# A minibinder for the serine/threonine protein phosphatase PrpC

Target, PrpC: MTLASVVLNVAALSDLGLKRAVNEDSVFAESPVFLVADGMGGHAAGDKASQAVVAAFAPLAGTRVSTAEIGAALARANEAVSTISAQHSRGAGSTVAAVALVEYEEVPHWLVFNVGDSRVYRHHGNELEQLTIDHSLGQELVDAGELRAEDLATFPQRNVITRAIGADDNMADSWLVPVVNGERLLICSDGLSGEVSDEGIRATLTMCGRPETAAAALVRRAKQAGGRDNISVVVVDVVSGGIAGGLQDSTDSRQSSSAVHTSTMLEGTTVPVRRRG

Starting binder: SEEKEKIKEILKEMKELVKEIDDEERRKILERYLDRLEKYVEENEVSSEIRRRFRALLRVFEYWIEAYKKEGNRPLDFLREDVENFEEFLRE

Computed backbone of the complex, before any changes:
């Protein structure tokens, strides 16, 4: 039950889109770390910011990582982007959405984490669920009970981000979930999720057998829907080496059904740590 | 078999959805794909896993045909691509 036994198929794409002059997204997809960073800041500052996020995680490629090492990488990313931001009059920042393959209690797990509104989805058994919770004004109002979830889509400032790498408010949320055979993870910038609905994403992931085909189809469909932003995706298929992925019982069984949406501030303690609710 | 009969019912539901398409060319293409899938089911061993994949395809038909009613033909082109990918999946 080691990380060396986990077999993955992976594809990553980053596309300028149809309306932007510069691609300020960056992607990284070298086991054990898979991430998308969406840079912000005018005139190449966002480009530098997202690249700095990748640079902070790149040394972990091909190594065995702990949750502590992921936290250290997040700290390095925050420091690097803060320095870039101080050097630009309009500031700079970046999102991050990521999974990292770690060992927890001697079992392979995904450490899922985010800062900002880039997302991690899990596709398994023809169902799609978002594992991360957006750091956006609309989402925070829903979480506080000040906006109904059904009203989120029409809320005008719903997409104003509330946390970013390199900003004052930069605390990541994180979750530990077991690696499950047959699951597909999608990591993406809002250039995908802003153009293609969750059901369109689910349909695409369900019907594309290879991660390369899925990634290409997602980018193409986002461009055909408008292509208004940079579009970045990482698709990770778990072939083997995780726990068995059963589709037997969708009733209230709590076994193996991933506690992702229980929103436990992961007792396995992730890095960086959130305040307990 | 029992699984074959369940898949045939799923195919029947998809065929009914395809009748809602006004664009004759796209409708006929999707009808041909559904006829090919029916032939596959007749000629091959099928499992509960294959039935679950057909159920997933039905949900994809439902989504794209509903989107077609709101947006025009582009969703039908996505549906065609999805069915083509599904056929490749079955041949593996």
């Amino acid at each position: 039950m080691t990380l060396a036994s986990v077999v993955l198929n992976v594809a990553a794409l980053s596309d300028l889109g149809l309306k932007r002059a510069v691609n300020e997204d960056s992607v990284f997809a070298e086991s054990p770390v898979f991430l998308v960073a969406d840079g912000m800041g005018g005139h190449a500052a966002g480009d530098k910011a997202s690249q700095a996020v990748v640079a902070a995680f790149a040394p972990l490629a091909g190594t065995r990582v702990s949750t502590a090492e992921i936290g250290a990488a997040l700290a390095r990313a925050n420091e690097a982007v803060s320095t870039i931001s101080a050097q630009h009059s309009r500031g700079a920042g970046s999102t991050v959405a990521a999974v990292a393959l770690v060992e927890y209690e001697e079992v392979p797990h995904w450490l899922v984490f985010n800062v900002g509104d880039s997302r991690v989805y899990r596709h398994h058994g023809n169902e799609l669920e978002q594992l991360t919770i957006d750091h956006s004004l609309g989402q925070e109002l829903v979480d506080a009970g000040e906006l109904r979830a059904e009203d989120l889509a029409t809320f005008p400032q719903r997409n104003v981000i509330t946390r970013a790498i390199g900003a004052d408010d930069n605390m990541a949320d994180s979750w530990l979930v077991p690696v499950v055979n047959g699951e597909r993870l999608l990591i993406c910038s809002d250039g995908l999720s802003g153009e293609v609905s969750d059901e369109g994403i689910r349909a695409t992931l369900t019907m594309c057998g290879r991660p390369e085909t899925a990634a290409a189809a997602l980018v193409r469909r986002a461009k055909q829907a408008g292509g208004r932003d940079n579009i970045s995706v990482v698709v990770v298929d778990v072939v083997s080496g995780g726990i068995a992925g059963g589709l037997q019982d969708s009733t209230d069984s709590r076994q193996s059904s991933s506690a992702v949406h229980t929103s436990t501030m992961l007792e396995g303690t992730t890095v960086p740590v959130r305040r307990r609710g | 078999s029992e699984e074959k009969e369940k898949i045939k019912e799923i195919l029947k539901e998809m065929k009914e959805l395809v009748k809602e398409i006004d664009d004759e060319e796209r409708r006929k293409i999707l009808e041909r794909y559904l006829d090919r899938l029916e032939k596959y089911v007749e000629e091959n061993e099928v499992s509960s896993e294959i039935r679950r994949r057909f159920r997933a395809l039905l949900r994809v038909f439902e989504y794209w045909i509903e989107a077609y009613k709101k947006e025009g033909n582009r969703p039908l082109d996505f549906l065609r691509e999805d069915v083509e990918n599904f056929e490749e999946f079955l041949r593996e």

Every structure here, and every gain, loss or tie, is computed rather than measured.

## The contact face of helices 3 and 4

The first variant changes binder Arg59 to His, Asn85 to Glu and Phe86 to Asp. Arg59, in helix 3, forms salt bridges with target Glu127 and Glu199 and lies against the like-charged target Arg202. In helix 4, Asn85 touches target Cys208 and Phe86 touches target Met207. Predicted affinity is far lower, and no reliable binding mode emerges. Placing acids against nonpolar side chains may be costly.

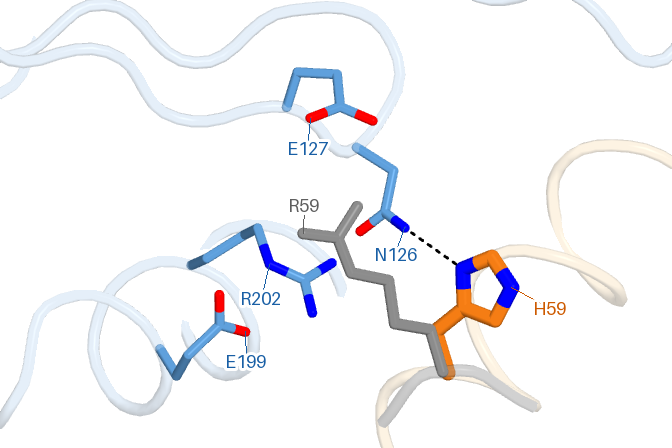
Arg59 to His near target Glu127, Glu199 and Arg202, with the old side chain gray, the new one orange and target residues blue. The close-ups each come from a single predicted structure, whose polar contacts are dashed; some don't hold up in repeat predictions, and the text doesn't count them.

Returning to the start, still the current lead, the next variant changes Arg53 to Lys and Ala56 to Val in helix 3. Only Ala56 has a steady contact, with target Asn126. The pair is predicted to be harmful. The binder docks differently, with Val56 against target Leu147 and Phe155, perhaps because a branched side chain fits the original site poorly.

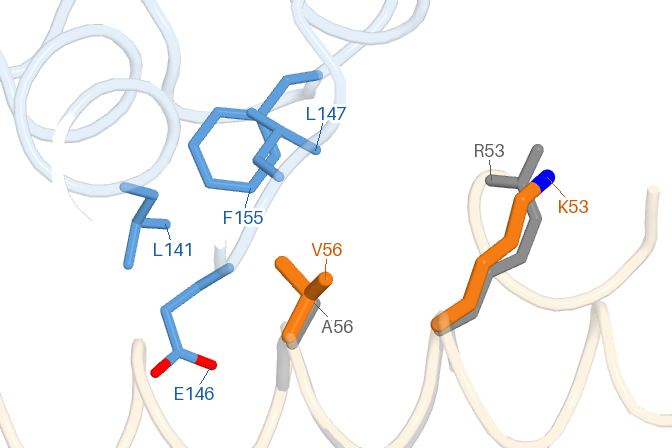
Ala56 to Val and Arg53 to Lys, with target Leu147 and Phe155.

Tyr63 to Lys and Phe86 to Lys replace aromatic rings. Tyr63 hydrogen-bonds to target Ser197 and covers target Glu199 and Gly200, while Phe86 meets target Met207. These swaps are predicted to weaken binding greatly, leaving the docking uncertain. Flexible, charged lysines probably substitute poorly for broad rings.

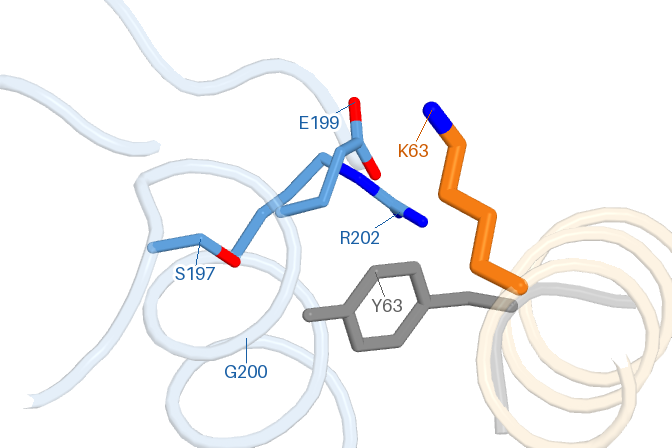
Tyr63 to Lys beside target Ser197, Glu199 and Gly200.

Leu57 to Met alters a contact with target Met207. It comes with Phe78 to Met, whose original ring rests on target Arg221 and Gln224. The combination is predicted to be harmless, though not enough to displace the lead. Met57 still reaches Met207, and Met78 loses Gln224 but keeps its packing and backbone hydrogen bond with Arg221. Both sites seem to accept another hydrophobic side chain.

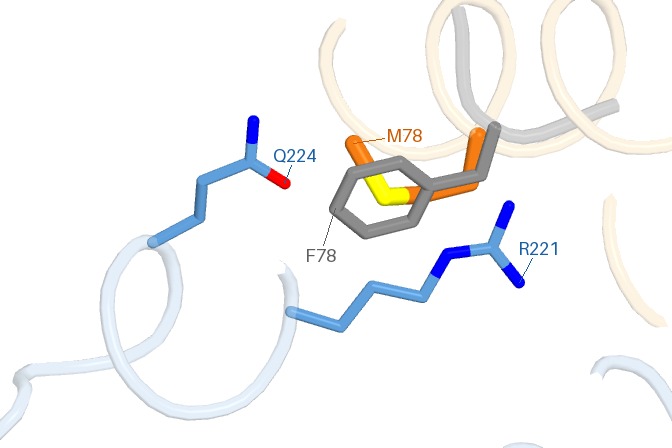
Phe78 to Met beside target Arg221 and Gln224.

Next come Ala67 to Ile, Glu81 to Lys and Asn85 to Ser. Ala67 has no lasting target contact, Glu81 pairs with target Arg220 and Arg221, and Asn85 touches target Cys208. Predicted affinity falls sharply, with no dependable complex. Lysine facing arginines suggests repulsion, although the other swaps may contribute.

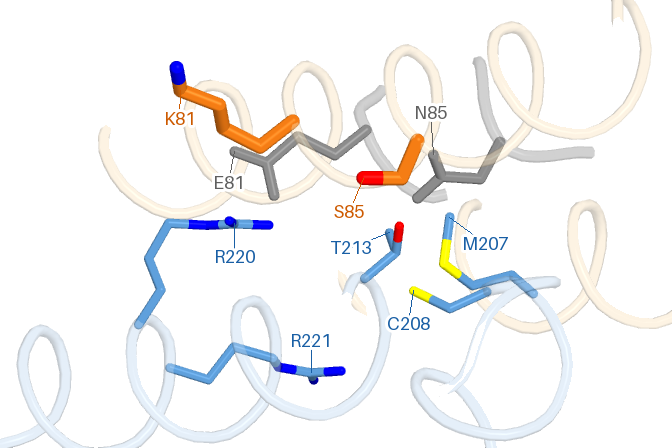
Asn85 to Ser and Glu81 to Lys near target Cys208, Arg220 and Arg221.

Tyr63 to Lys, at the contact with target Ser197, Glu199 and Gly200, now accompanies Asp82 to Phe. Asp82 touches target Met207 and forms a salt bridge with target Arg221. The variant is predicted to be very harmful and cannot be placed with confidence. Phenylalanine offers the arginine no counter-charge, but losing Tyr63 could also explain the result.

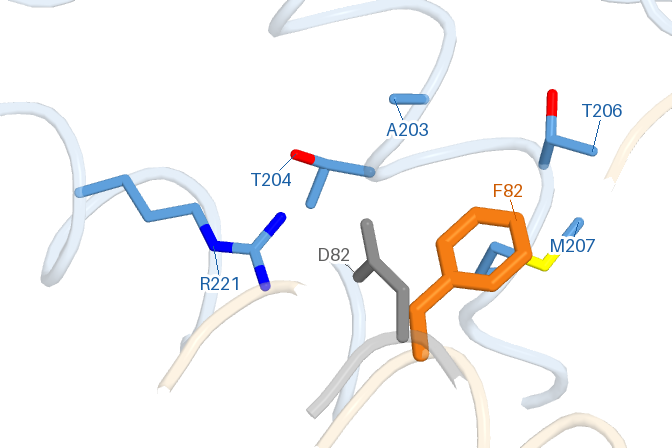
Asp82 to Phe near target Met207 and Arg221.

Another variant combines Ala56 to Thr, Arg59 to Leu and Arg74 to His. Ala56 meets target Asn126, Arg59 pairs with target Glu127 and Glu199, and Arg74 hydrogen-bonds to the backbone of target Gln224. Binding is predicted to be much weaker, and the orientation is unresolved. Crowding at 56 and lost polar contacts are both plausible causes.

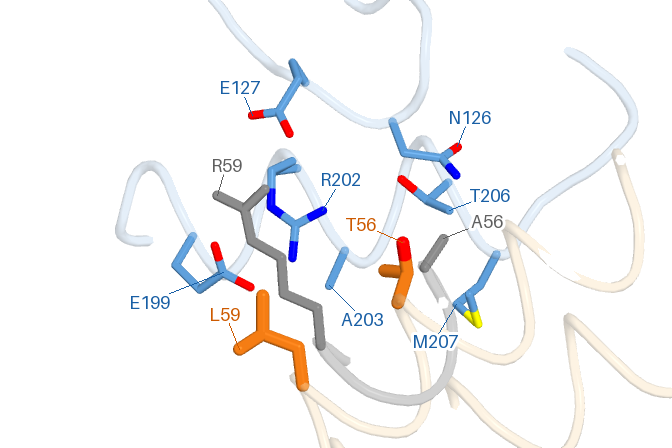
Arg59 to Leu and Ala56 to Thr near target Asn126, Glu127 and Glu199.

## The scaffold and the edges of the interface

Lys8 to Leu and Glu13 to Lys in helix 1 join Ala67 to Ser in helix 3. None of the original residues contacts the target steadily. The set is predicted to be helpful and becomes the current lead. The new residues also lack steady contacts, so the interface does not explain the gain.

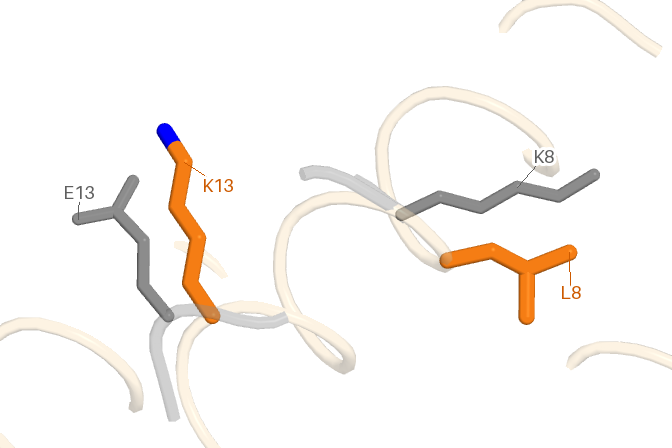
Lys8 to Leu and Glu13 to Lys, with no target residue close enough to draw.

On this background, Arg59 to Met is paired with Glu92 to Thr. Arg59 bridges to target Glu127 and Glu199, and the terminal Glu92 grazes target Gly209 and Arg210. Predicted affinity is much lower. Met59 only brushes target Glu127 and Arg202, and Thr92 has no steady partner, although binder Trp64 gains target Ala203. A nonpolar side chain may suit the charged surroundings of 59 poorly.

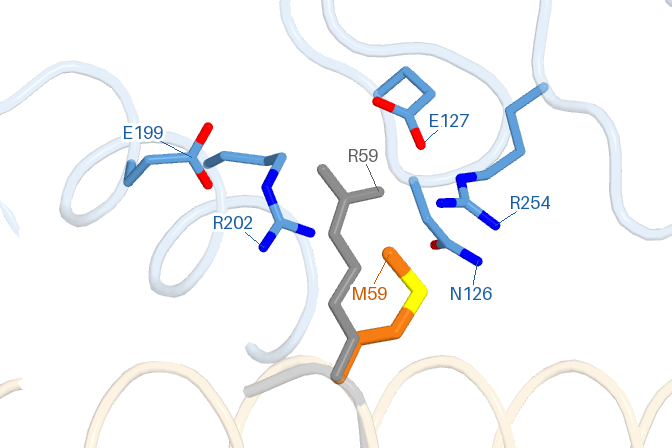
Arg59 to Met near target Glu127, Glu199 and Arg202.

Arg52 to His, Arg59 to Leu and Asn85 to Ser follow. They affect, respectively, a faint contact with target Asp249, the same salt bridges and the contact with target Cys208. Together they are predicted to weaken binding. The binder shifts: His52 meets target Asn126, Leu59 meets target Ala203 and Ser85 skims target Thr213. Tyr63 loses its hydrogen bond to target Ser197, and the new packing apparently fails to compensate.

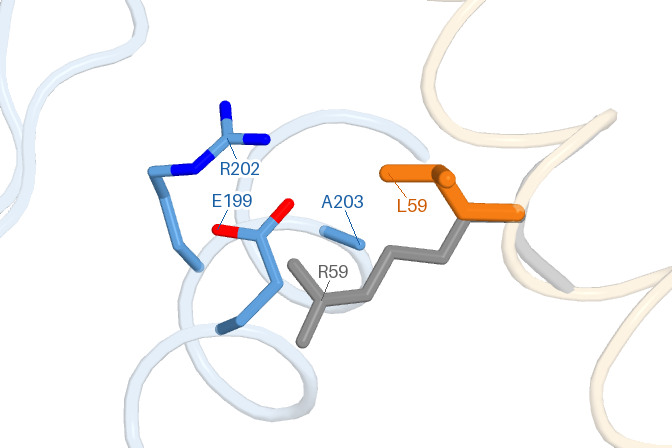
Arg59 to Leu with target Glu199, Arg202 and Ala203.

Ala56 to Pro, beside target Asn126, comes with Glu81 to Asp, at a salt bridge to target Arg221. A large loss of affinity is predicted, with no trustworthy docking. Proline may distort helix 3, and the shorter acid may struggle to reach its partner.

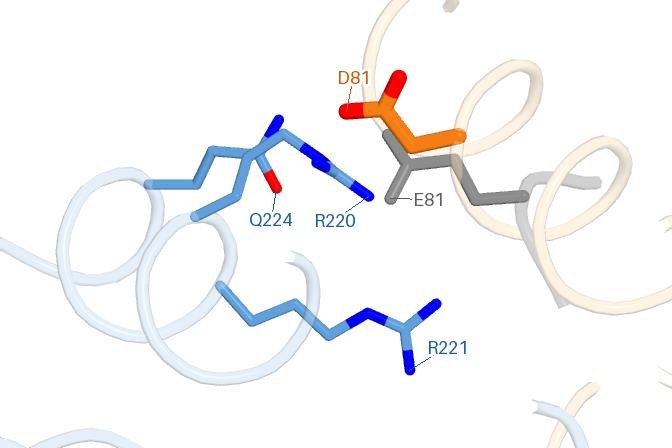
Glu81 to Asp near target Arg220 and Arg221.

Phe78 to Tyr adds a hydroxyl to the ring against target Arg221 and Gln224, while Glu92 to Asp shortens the residue near target Gly209 and Arg210. The pair is predicted to strengthen binding and is carried forward. Tyr78 keeps the Arg221 interactions and hydrogen-bonds to Gln224, Asp92 has no steady contact, and Trp64 gains target Ala203. The new hydrogen bond is a likely contributor, though neither swap is tested alone.

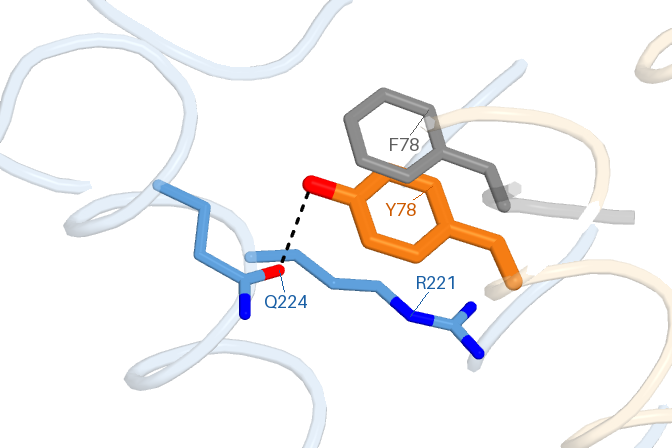
Phe78 to Tyr beside target Arg221 and Gln224.

## Around target Met207 and Asn126

Leu57 to Val shortens a side chain resting on target Met207. Asn85 to Gln lengthens one now lightly touching target Met207, Cys208 and Thr213. This variant is predicted to be strongly harmful, and its placement is unclear. Valine may lack the reach that leucine and methionine share.

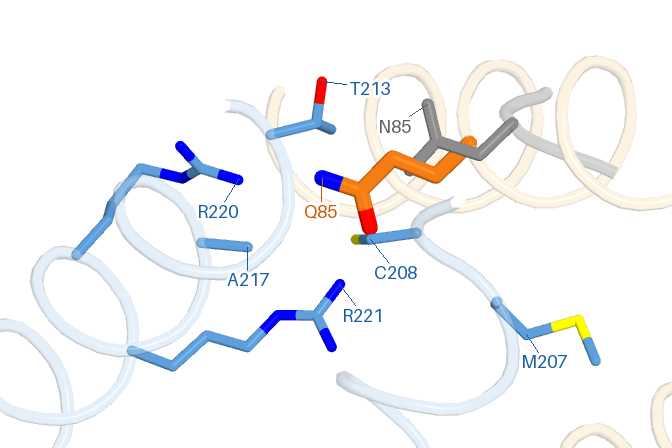
Asn85 to Gln near target Met207, Cys208 and Thr213.

Ala56 to Trp, Arg59 to Gln and Asp82 to Tyr are tried together. Ala56 and Arg59 both contact target Asn126, Arg59 also pairs with target Glu127 and Glu199, and Asp82 meets target Met207 and Arg221. Predicted binding is far weaker, with no convincing arrangement. Large rings in place of small residues may hold the surfaces apart.

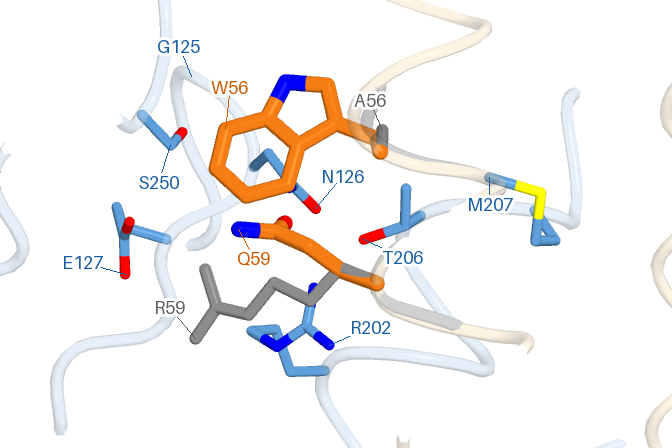
Ala56 to Trp and Arg59 to Gln near target Asn126, Glu127 and Arg202.

Arg51 to Asn, Tyr78 to Phe and Asp82 to Glu alter a salt bridge with target Asp249, the hydrogen bond to target Gln224 and the contacts with target Met207 and Arg221. Predicted affinity drops steeply, and no binding mode stands out. Earlier leads dock with Phe78, so suspicion falls more on the lost charge at 51 or the added length at 82.

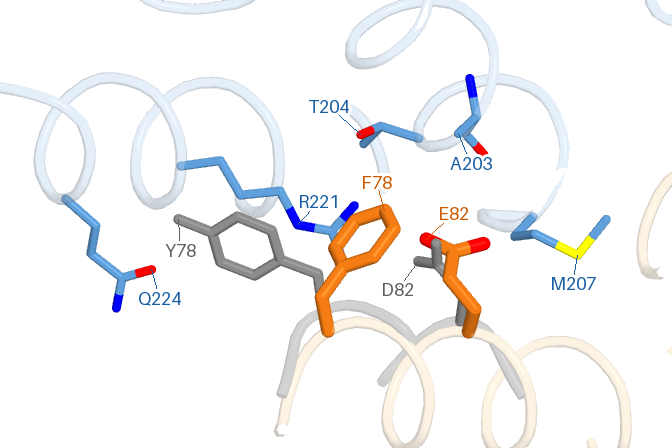
Tyr78 to Phe and Asp82 to Glu near target Met207, Arg221 and Gln224.

Met14 to Ala changes a helix 1 residue with no steady target contact, and Ala56 to Gly removes the methyl group against target Asn126. Predicted affinity is higher, making this the current lead. Gly56 only grazes target Asn126 and Thr206. However, Arg52 gains a backbone hydrogen bond to target Asn126, Val60 reaches target Thr206 and Asn85 settles against target Cys208. Glycine may let helix 3 sit closer, though Ala14 could also contribute.

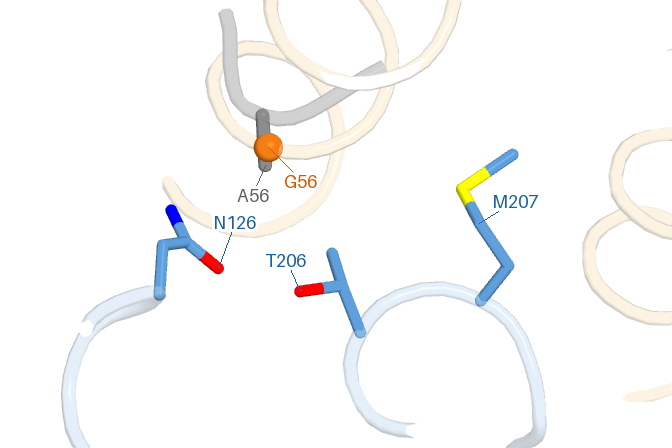
Ala56 to Gly beside target Asn126, Thr206 and Met207.

Leu57 to Met, against target Met207, is combined with Arg59 to Asp. In this lead, Arg59 pairs with target Glu127 and lies against target Arg202. The swaps are predicted to be harmless, and the lead stands. Met57 keeps its contact, while Asp59 just brushes Arg202. Relief of repulsion from Arg202 may offset the lost salt bridge, so arginine appears dispensable in this background.

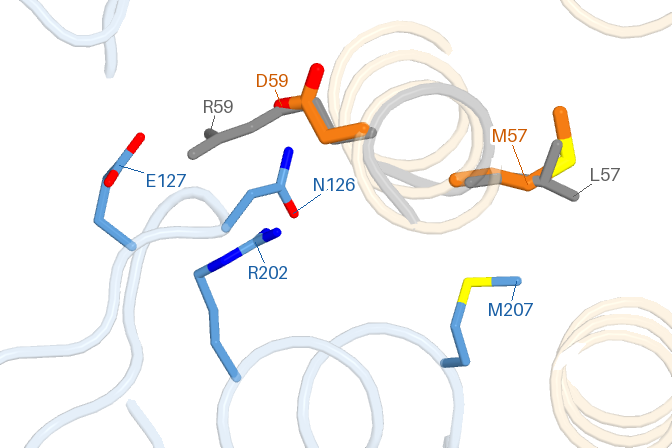
Arg59 to Asp and Leu57 to Met near target Glu127, Arg202 and Met207.

## What the target wants from a binder

The best design carries Lys8 to Leu, Glu13 to Lys, Met14 to Ala, Ala56 to Gly, Ala67 to Ser, Phe78 to Tyr and Glu92 to Asp. It is predicted to bind far better than the start, through a confidently modelled interface in which Asp92 now pairs with target Arg210.

Final binder: SEEKEKILEILKKAKELVKEIDDEERRKILERYLDRLEKYVEENEVSSEIRRRFRGLLRVFEYWIESYKKEGNRPLDYLREDVENFEEFLRD

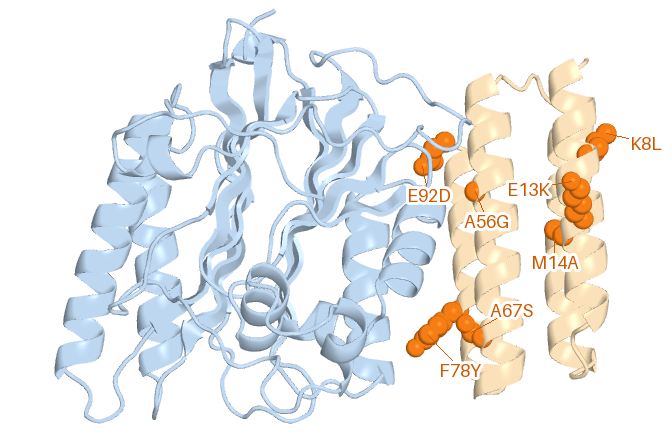
The final complex, with the target pale blue, the binder pale orange and side chains that differ from the start as orange spheres.

The predictions favor hydrophobic cover for target Met207 from binder Leu57 (or Met), Val60 and Phe86, with aromatic Tyr63 and Trp64 over target Gly200. They favor acids facing target Arg220 and Arg221, specifically Glu81 and Asp82, along with Tyr78 to hydrogen-bond to target Gln224 and Asn85 against target Cys208. Position 56 does best when very small. Position 59, between oppositely charged target residues, accepts Arg or, in the final background, Asp.

The predictions argue against bulk or proline at 56, shortening at 57, nonpolar residues at 59, charges at 63 or 86, and reversing or resizing the acids at 81 and 82. Because every variant combines swaps, these preferences remain inferences.